The target was a bacterial spermidine N(1)-acetyltransferase, an enzyme that acetylates polyamines. The site was a largely helical surface, bordered by loops and stretches of strand, on which hydrophobic side chains lay among polar and positively charged ones.

Target sequence: MEIDLVHRRAEFQIIVAPDQQGKGIATRATRLALDYGFKVLNLHKIFLHVDKENAKAIHVYTKLGFQPEGELVDEFFANGQYRSVLRMYMLQKSYLNKA

The binder was an antibody Fv, with this starting sequence: VH: EVQLVESGGGLVQPGGSLRLSCAASGFTISNNIMNWVRQAPGKGLEWVGEIIPKSFGSTTHYAESVKGRFTISRDDSKNSLYLQMNSLKTEDTAVYYCARQKGVFMSDPDDGDDSEPWGQGTTVTVSS VL: DIVMTQTPLSLSVTPGQPASISCKSSQSGFLGLLDFFLNWVLQKPGQSPQRLIYEVSNRDSGVPDRFSGSGSGTDFTLKISRVEAEDVGVYYCMQSMDPYTFGQGTKLEIK

Predicted starting complex, target first:
């Protein structure tokens, strides 16, 4: 998580080793990270980046409650072509109102 | 109060078409993931398809058993969800429910409570 | 698709006795996040389905505290500490991460 306390926002990533995914660890880690960011660090906004073509990831992040905020056109080069990135966000107010 | 009311069910012959409606109140349908789920007589529940919020381009996904025959759409001005069913088969006979899905960590004060109610269902019978 | 498997498929319980329903998923979902999307649904006779439990263990509004959910990853359990006559119906586990998938259902009856 990269944190900006002046503007009260941070970047979030979900990274779980494949051999740990069947144990509910990712769910607990995700909740702990969001709780820490919104409740302890008092962040206003948490955001993430995802390859625009990664429909599966975008679908799951949407169901977690992340919202689209913009596209970073041709953000990185991979597999012989430039690829765009979707930036998705969640606001503190929305998160705390759920809890 | 969040409410969903399905309508448009009826008796139709194999090969026919029917359009189901789901009227939503208490929330903005275009801000939510919406699902169609069905239940054949005496059977369990089966997912039919979904439409994703307008902010994500209203992308639709379907169960393999209905892909190519069913189309989900939304009319934001009427706050209503639709299921267009073409080339109907006897195995499509079921009660059809619409259901709202909220994001796990999302609360929007302009979008009603966070409940995920099911509608009362509308019955489709496909029979010769 | 994530396959949800329930056991038992039918229960007959004396009022006041406990009941337990097991649900096993074929996988733990995208990035192991299935727990966020694991629900228990009850369909009472002649009624539409209603959600009882979300995120494995959280009771929906109005659900009595005799219902509890537990588990993680791929193994989940619904327990009723003291079965009452109003609890009859078919119980489904389901996941809402990928396109919704449901267990086969467990029919609860009073004997």
């Amino acid at each position: 998580m990269e944190i900006d306390l002046v503007h009260r926002r941070a970047e979030f990533q979900i990274i779980v080793a494949p051999d740990q995914q069947g144990k509910g660890i990712a769910t607990r880690a995700t909740r702990l990270a969001l709780d820490y960011g919104f409740k302890v660090l008092n962040l206003h906004k948490i955001f993430l980046h995802v390859d625009k073509e990664n429909a599966k990831a975008i679908h799951v992040y949407t169901k977690l409650g992340f919202q689209p905020e913009g596209e970073l056109v041709d953000e990185f080069f991979a597999n012989g072509q430039y690829r765009s990135v979707l930036r998705m966000y969640m606001l503190q107010k929305s998160y705390l109102n759920k809890a | 109060e969040v409410q969903l009311v399905e309508s448009g069910g009826g008796l139709v012959q194999p090969g026919g078409s029917l359009r189901l409606s789901c009227a939503a109140s208490g929330f903005t349908i275009s801000n939510n993931i919406m699902n169609w789920v069905r239940q054949a007589p005496g059977k369990g529940l089966e997912w039919v398809g979904e439409i994703i919020p307008k902010s994500f381009g209203s992308t639709t996904h379907y169960a393999e058993s209905v892909k190519g025959r069913f189309t989900i759409s939304r009319d934001d001005s009427k706050n209503s969800l639709y299921l267009q069913m073409n080339s109907l088969k006897t195995e499509d006979t079921a009660v059809y429910y619409c259901a709202r899905q909220k994001g796990v960590f999302m609360s929007d004060p302009d979008d009603g409570d966070d409940s995920e109610p099911w509608g009362q269902g509308t019955t489709v019978t496909v029979s010769s | 698709d994530i396959v949800m498997t329930q056991t038992p498929l039918s229960l007959s319980v004396t009022p006041g006795q406990p009941a337990s329903i097991s649900c096993k998923s074929s996988q733990s979902g995208f990035l192991g996040l299935l727990d966020f999307f694991l629900n228990w649904v009850l369909q009472k006779p002649g009624q539409s389905p209603q959600r009882l439990i979300y995120e494995v263990s959280n009771r929906d509004s109005g659900v009595p505290d005799r219902f509890s959910g537990s588990g993680s990853g791929t193994d989940f359990t619904l327990k009723i500490s003291r079965v009452e006559a109003e609890d009859v119906g078919v119980y489904y586990c389901m996941q809402s991460m990928d396109p919704y998938t449901f267990g086969q259902g467990t029919k609860l009856e009073i004997k």

None of these binders was made or assayed, so both structures and outcomes are predictions. Binder residues are marked HC (heavy chain) or LC (light chain), and unmarked residues belong to the target. Numbering runs sequentially along each chain and follows no antibody scheme. Each step was built on and compared with the baseline, the best design up to that point.

Step 1 changed LC phenylalanine 30 to tyrosine, and once this was introduced, the binder was predicted to hold the target about as before. In CDR-L1, either ring lay against Lys56, Ala57 and Val60. The added hydroxyl found no hydrogen-bond partner on the target, which suggests that the ring did the work. Elsewhere, HC Ser107 lost a hydrogen bond to Ser94. The baseline stood.

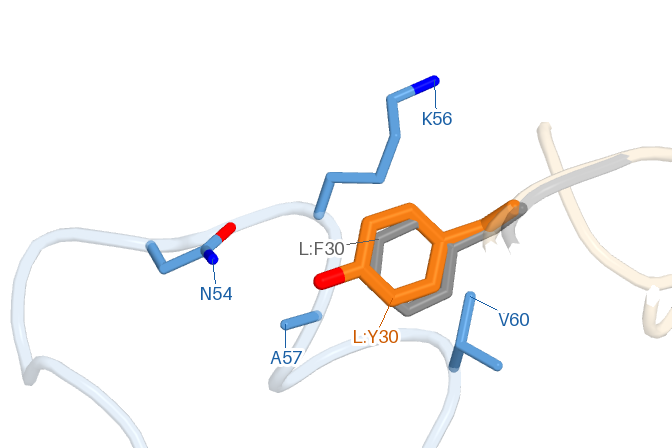
LC phenylalanine 30 (gray) to tyrosine (orange), with the target's Lys56, Ala57 and Val60 in blue. The close-ups each come from a single predicted structure, whose polar contacts are dashed; only those that persist from model to model count as bonds in the text.

In step 2, the model suggested that HC isoleucine 52 to aspartate left affinity roughly where it was. This CDR-H2 residue only grazed His59 in either form, probably too lightly for the switch from hydrocarbon to acid to matter. Isoleucine stayed.

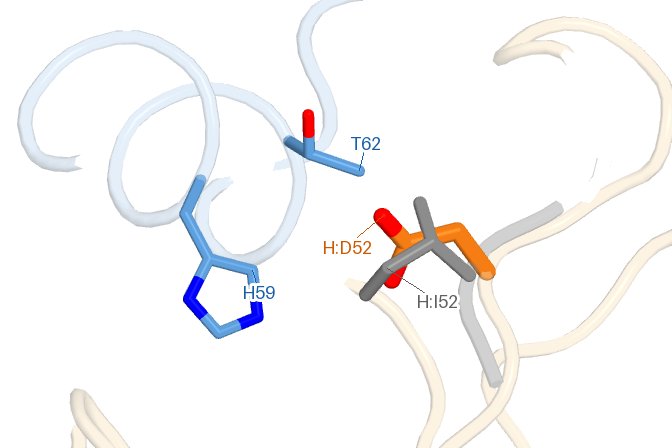
HC isoleucine 52 to aspartate, beside the target's His59 and Thr62.

With HC methionine 106 changed to tryptophan in step 3, predicted binding stayed about level. The methionine, in CDR-H3, had rested on Gln67, whereas the indole rested on Gly65. The extra bulk apparently just traded one contact for another, and the change was not kept.

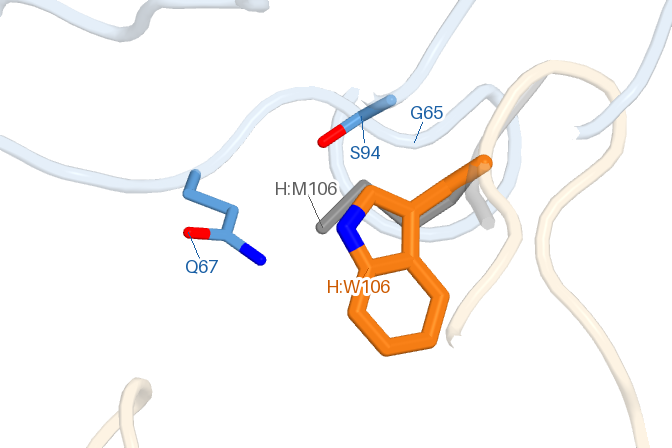
HC methionine 106 to tryptophan, with the target's Gly65, Gln67 and Ser94.

After step 4, HC glutamate 50 to lysine, the binder was expected to bind far more loosely. The CDR-H2 glutamate had made a hydrogen bond to His59 and a salt bridge with Lys63. The variant could not be placed reliably on the target, so its contacts were unknown. A likely explanation is that reversing the charge turned attraction to Lys63 into repulsion. Glutamate was retained.

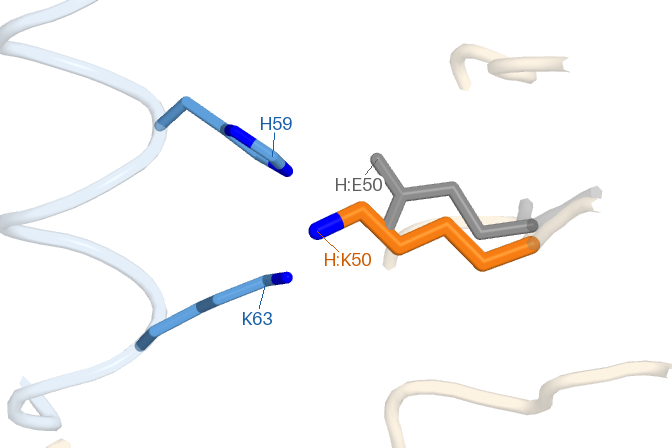
HC glutamate 50 to lysine, overlaid on the earlier design's pose near the target's His59 and Lys63.

Relative to the baseline, HC methionine 106 to valine in step 5 was predicted to bind better. Valine gave up methionine's contact with Gln67 and settled against Gly65, Met90 and Ser94. A compact, branched side chain seemed to fit this spot more snugly than flexible methionine or bulky tryptophan. Meanwhile, HC Ser55 gained a hydrogen bond to Gln67 and HC Ser107 lost one to Ser94. This variant became the baseline.

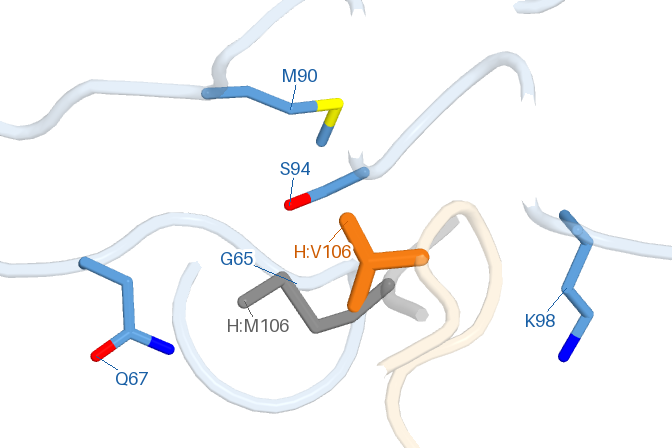
HC methionine 106 to valine, among the target's Gly65, Gln67, Met90 and Ser94.

The step 6 variant, HC glutamine 101 to glutamate, engaged the target in the model about as strongly as the baseline did. This CDR-H3 residue still lay against Lys63 and now formed a salt bridge with it, but HC Val104 lost its backbone hydrogen bond with Leu64. That loss may have offset the gain, or Lys63, already paired with HC Glu50, may have had little use for another acid. Glutamine stayed.

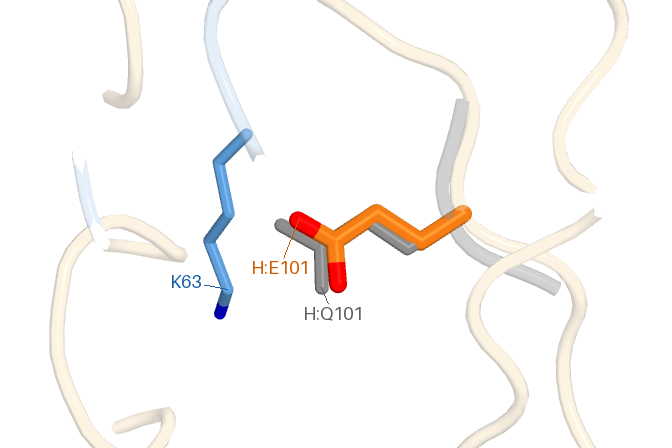
HC glutamine 101 to glutamate, next to the target's Lys63.

Once HC glycine 103 was changed to aspartate in step 7, computed binding was much as before. The CDR-H3 backbone kept its hydrogen bond to Lys98, and the new side chain met Gly65. HC Asp114 gained a salt bridge with Lys98, and HC Ser107 exchanged its packing against Asn97 for hydrogen bonds to the backbone of Asn97 and Lys98. HC Val104 lost its backbone bond with Leu64. The rearrangement brought no clear benefit and was not carried forward.

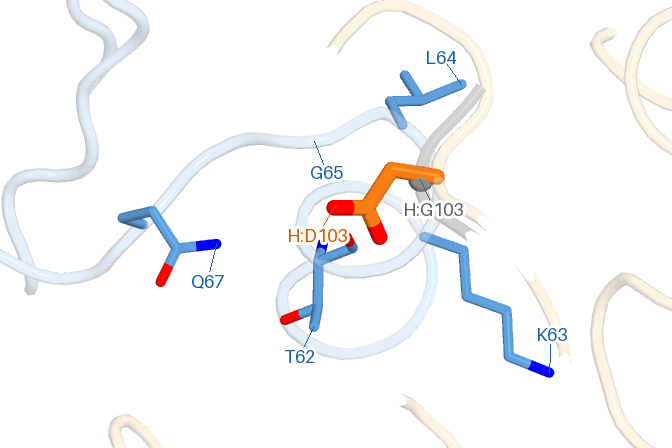
HC glycine 103 to aspartate, with the target's Thr62, Lys63, Leu64 and Gly65.

For step 8, the model suggested that HC phenylalanine 56 to asparagine left affinity higher than before. The CDR-H2 ring had spread over Thr62, Gln67, Pro68 and Met88. Asparagine let go of Pro68 and Met88 but hydrogen-bonded to Thr62 and to the backbone of Phe66. This partly polar patch appeared to suit a small polar residue better than an aromatic one. The change joined the baseline.

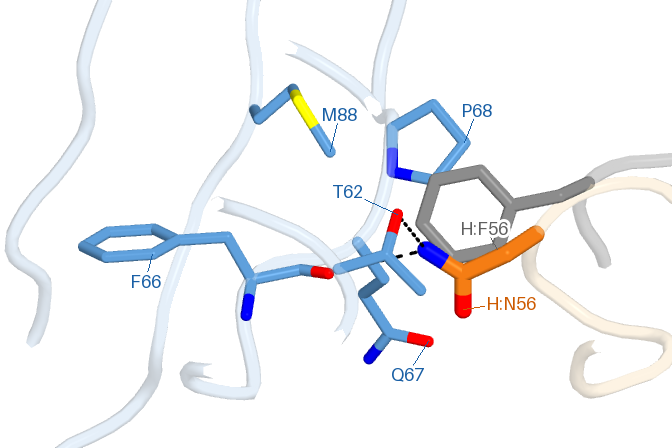
HC phenylalanine 56 to asparagine, with the target's Thr62, Phe66, Gln67, Pro68 and Met88.

With HC aspartate 114 changed to tyrosine in step 9, predicted binding fell. Both side chains lay against Lys98 from CDR-H3, and a backbone hydrogen bond to that lysine moved from HC Gly103 to HC Val104. Although the aspartate formed no salt bridge in this baseline, its negative charge probably complemented Lys98 in a way that a neutral ring could not. Aspartate was kept.

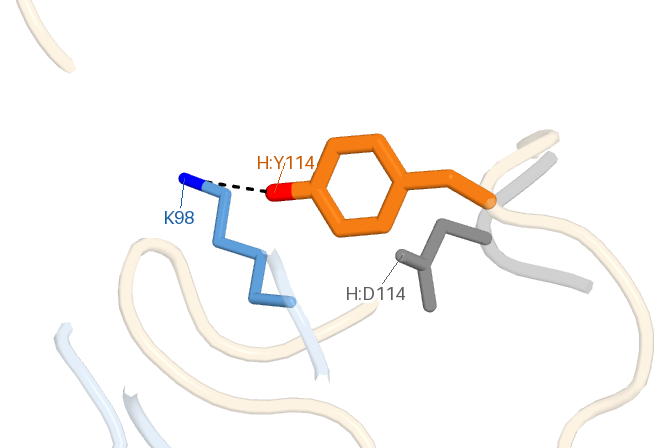
HC aspartate 114 to tyrosine, beside the target's Lys98.

After HC asparagine 56 to serine in step 10, the binder was expected to bind about as before. Serine only brushed Thr62, Gln67 and Pro68, and lacked asparagine's hydrogen bonds. Since losing those bonds cost so little, the gain in step 8 may have owed more to removing the phenylalanine than to forming them. Asparagine remained in the baseline.

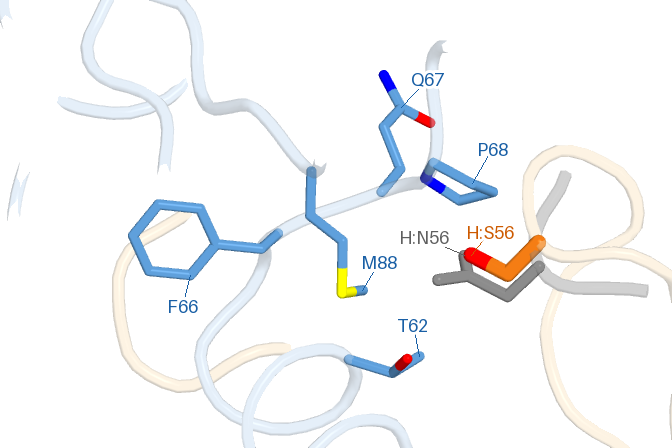
HC asparagine 56 to serine, near the target's Thr62, Phe66, Gln67 and Pro68.

Step 11 combined HC serine 55 to alanine, HC glycine 103 to glutamine and LC proline 99 to glycine, and relative to the baseline it was predicted to bind better. In CDR-H2, HC Ala55 replaced a hydrogen bond to Gln67 with simple packing. HC Gln103 kept the backbone bond to Lys98, lay along Lys63 and Gly65, and reached the backbone of Thr62 with its amide. In CDR-L3, LC Gly99 grazed His59 and Lys63, where proline had made no lasting contact.

Elsewhere, HC Asp114 gained a salt bridge with Lys98, while packing was lost between HC Ser107 and Asn97 and between LC Phe37 and Val60. The glutamine's new contacts were the most conspicuous, but none of the changes was tried alone, so the credit belonged to the set. All three entered the baseline.

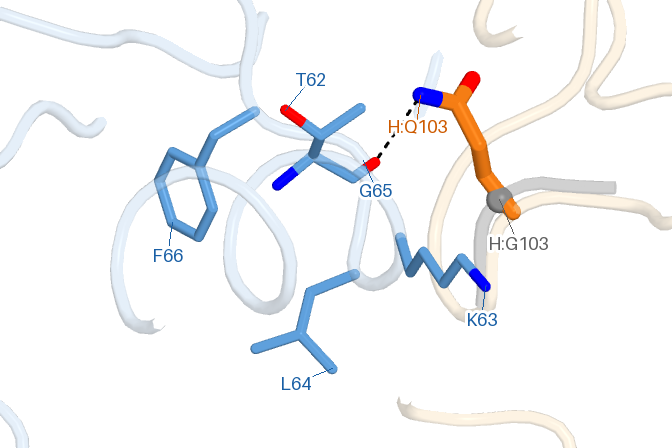
HC glycine 103 to glutamine, with the target's Thr62, Lys63 and Gly65.

The step 12 variant, with HC isoleucine 52 to threonine, HC alanine 55 to serine and HC glutamine 101 to glutamate, was computed to engage the target about as strongly as the baseline. HC Thr52 and HC Ser55 preserved the packing against Thr62 and Gln67, respectively. HC Glu101 turned a glancing contact with Lys63 into a salt bridge, which again came with no overall gain. LC Phe37 regained Val60, but LC Phe30 left Lys56 and LC Met97 lost its backbone hydrogen bond to Lys63. The baseline was unchanged.

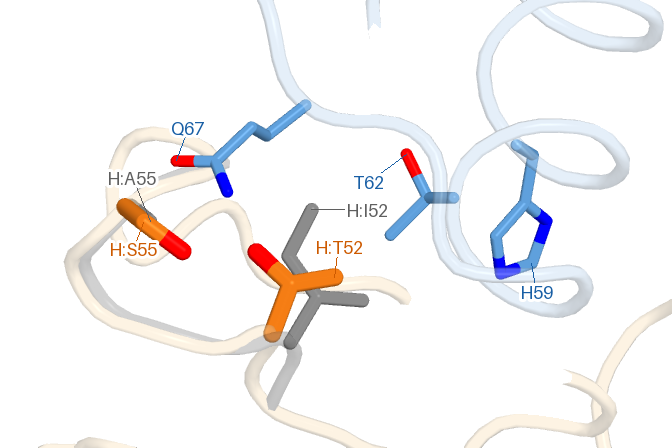
HC alanine 55 to serine and HC isoleucine 52 to threonine, with the target's His59, Thr62 and Gln67.

Once HC proline 109 was changed to glutamate in step 13, the modelled binder held the target much as before. The CDR-H3 proline had leaned on Asn97, whereas glutamate only skimmed Lys93 and Asn97 and formed no salt bridge. A new backbone hydrogen bond from HC Asp108 to Asn97 may have made up for the lost packing. Proline stayed.

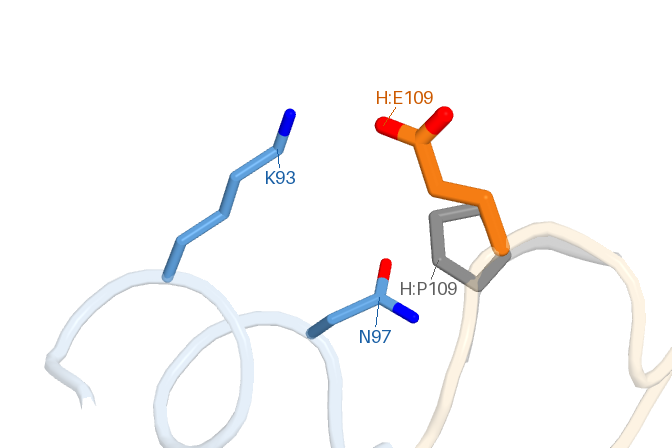
HC proline 109 to glutamate, near the target's Lys93 and Asn97.

In step 14, the model suggested that HC glutamine 103 to serine, HC phenylalanine 105 to glutamine and HC valine 106 to glutamate together left affinity far lower. HC Ser103 lost the hydrogen bonds to Thr62 and Lys98. HC Gln105 kept the backbone bond with Leu64 and still touched Leu34, Leu64, Met90 and Tyr95, but no longer reached Thr30 or Arg31. HC Glu106 lost Met90.

Contacts also lapsed from HC Asn56 to Gln67, HC Ser107 to Asn97 and HC Asp114 to Lys98, although LC Phe37 regained Val60. Putting an amide and a charge where CDR-H3 met a hydrophobic patch was a plausible cause, but the three effects could not be separated. None of the changes was kept.

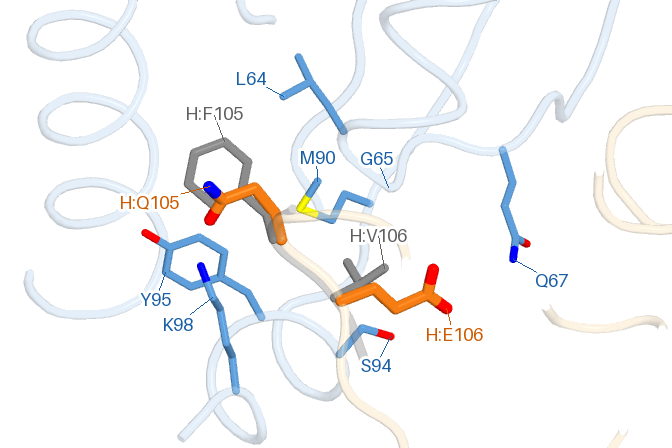
HC phenylalanine 105 to glutamine and HC valine 106 to glutamate, with the target's Leu64, Gly65, Met90, Ser94 and Tyr95.

With HC phenylalanine 105 to isoleucine, LC aspartate 35 to threonine and LC phenylalanine 36 to tryptophan in place for step 15, computed binding fell. HC Ile105 held on to Leu64, Met90 and Tyr95 but lost Thr30, Arg31 and Leu34. In CDR-L1, LC Thr35 hydrogen-bonded to Thr27, where aspartate had only packed, and LC Trp36 added Arg31 to the old ring's contacts. HC Val104 regained its backbone bond with Leu64, and HC Asn56 left Gln67. Isoleucine may have been too short to fill the patch, though the LC changes could also have contributed. The baseline stood.

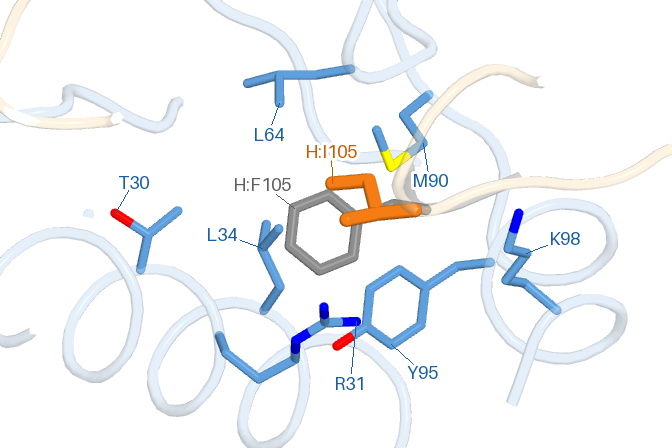
HC phenylalanine 105 to isoleucine, among the target's Thr30, Arg31, Leu34, Leu64, Met90 and Tyr95.

After HC valine 104 to proline, HC serine 107 to threonine and LC glycine 99 to tyrosine in step 16, the binder was expected to bind more loosely. HC Pro104 still touched Leu64 but lost the backbone hydrogen bond with Lys63, consistent with proline having no amide hydrogen to donate. HC Thr107 kept the backbone pairing with Ser94 but exchanged a hydrogen bond to Asn97 for packing. LC Tyr99 pressed against His59, which HC His61 no longer did.

HC Gln101 gained a hydrogen bond to Lys63, while HC Asn56 and HC Pro109 drew away from Gln67 and Asn97, respectively. Disturbed backbone bonding in CDR-H3 was one possible cause, but no single change could be blamed. All three were dropped.

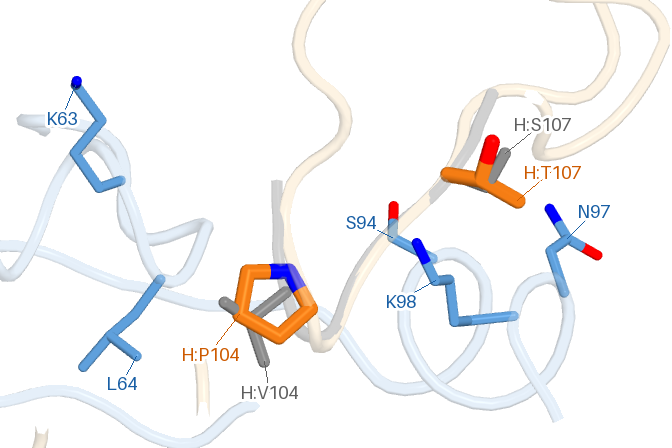
HC serine 107 to threonine and HC valine 104 to proline, with the target's Lys63, Leu64, Ser94, Asn97 and Lys98.

Step 17 combined HC serine 107 to aspartate, HC aspartate 114 to tryptophan and LC leucine 31 to tyrosine, and relative to the baseline it was predicted to bind worse. HC Asp107 lost the backbone bonds with Ser94 and Asn97 and scarcely met the target. HC Trp114 lay against Lys98 but could not form the salt bridge. In CDR-L1, LC Tyr31 kept Ile14 and added Ala57 and Tyr61, while LC Phe30 lost Tyr61.

HC Gln103 also lost its bond to Lys98, and HC Pro109 its contact with Asn97. The losses clustered on the helix from Ser94 to Lys98 and echoed step 9, suggesting a poorer fit there, although each change's share was unknown. The set was not kept.

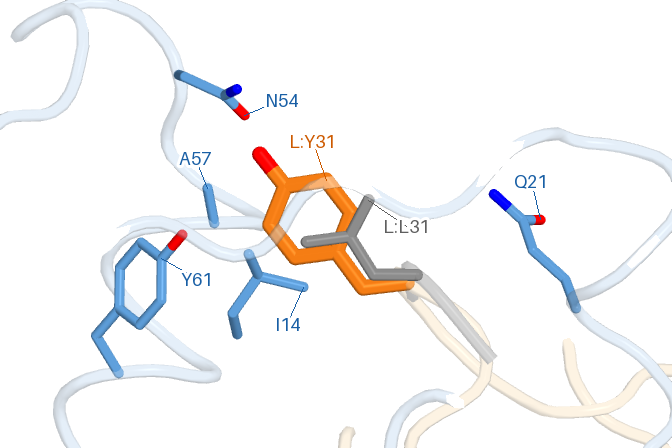
LC leucine 31 to tyrosine, near the target's Ile14, Ala57 and Tyr61.

The best design overall was the baseline from step 11. It carried HC serine 55 to alanine, HC phenylalanine 56 to asparagine, HC glycine 103 to glutamine, HC methionine 106 to valine and LC proline 99 to glycine. It was predicted to bind far better than the start, and its interface was modelled with confidence.

Final sequence: VH: EVQLVESGGGLVQPGGSLRLSCAASGFTISNNIMNWVRQAPGKGLEWVGEIIPKANGSTTHYAESVKGRFTISRDDSKNSLYLQMNSLKTEDTAVYYCARQKQVFVSDPDDGDDSEPWGQGTTVTVSS VL: DIVMTQTPLSLSVTPGQPASISCKSSQSGFLGLLDFFLNWVLQKPGQSPQRLIYEVSNRDSGVPDRFSGSGSGTDFTLKISRVEAEDVGVYYCMQSMDGYTFGQGTKLEIK

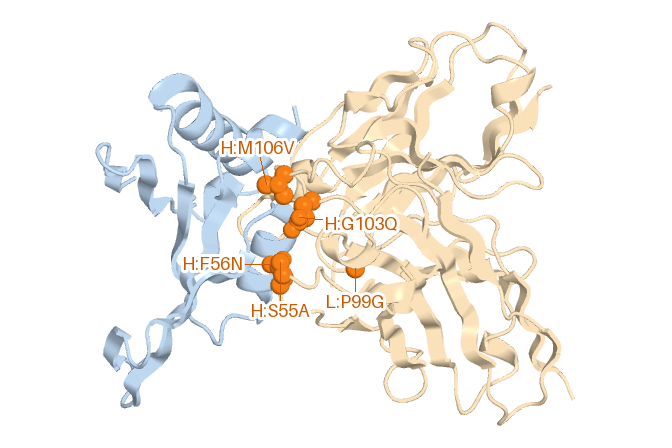
The whole final complex, with the target in pale blue, the binder in pale orange and the side chains that differ from the start as orange spheres.

Taken together, the predictions favored a binder centered on Lys63 and Leu64, with acids at HC 50 and HC 114 facing Lys63 and Lys98. They favored a large hydrophobic ring at HC 105 against Leu34, Leu64, Met90 and Tyr95, though that position was only varied alongside others. HC 106 did best with compact valine, and HC 56 with a small polar side chain. Glutamine at HC 103 was favored in company with alanine at HC 55 and glycine at LC 99. Backbone hydrogen bonds from HC 104, HC 105 and HC 107 fastened CDR-H3 to the target, while aromatic rings at LC 30, LC 36 and LC 37 covered the neighboring helices.

The predictions argued against a positive charge at HC 50 and an aromatic ring in place of the acid at HC 114. Less certainly, because the changes came in groups, they disfavored polar residues at HC 105 and HC 106, proline at HC 104 and aspartate at HC 107. Extra bulk at HC 106 and a further salt bridge to Lys63 brought no predicted gain.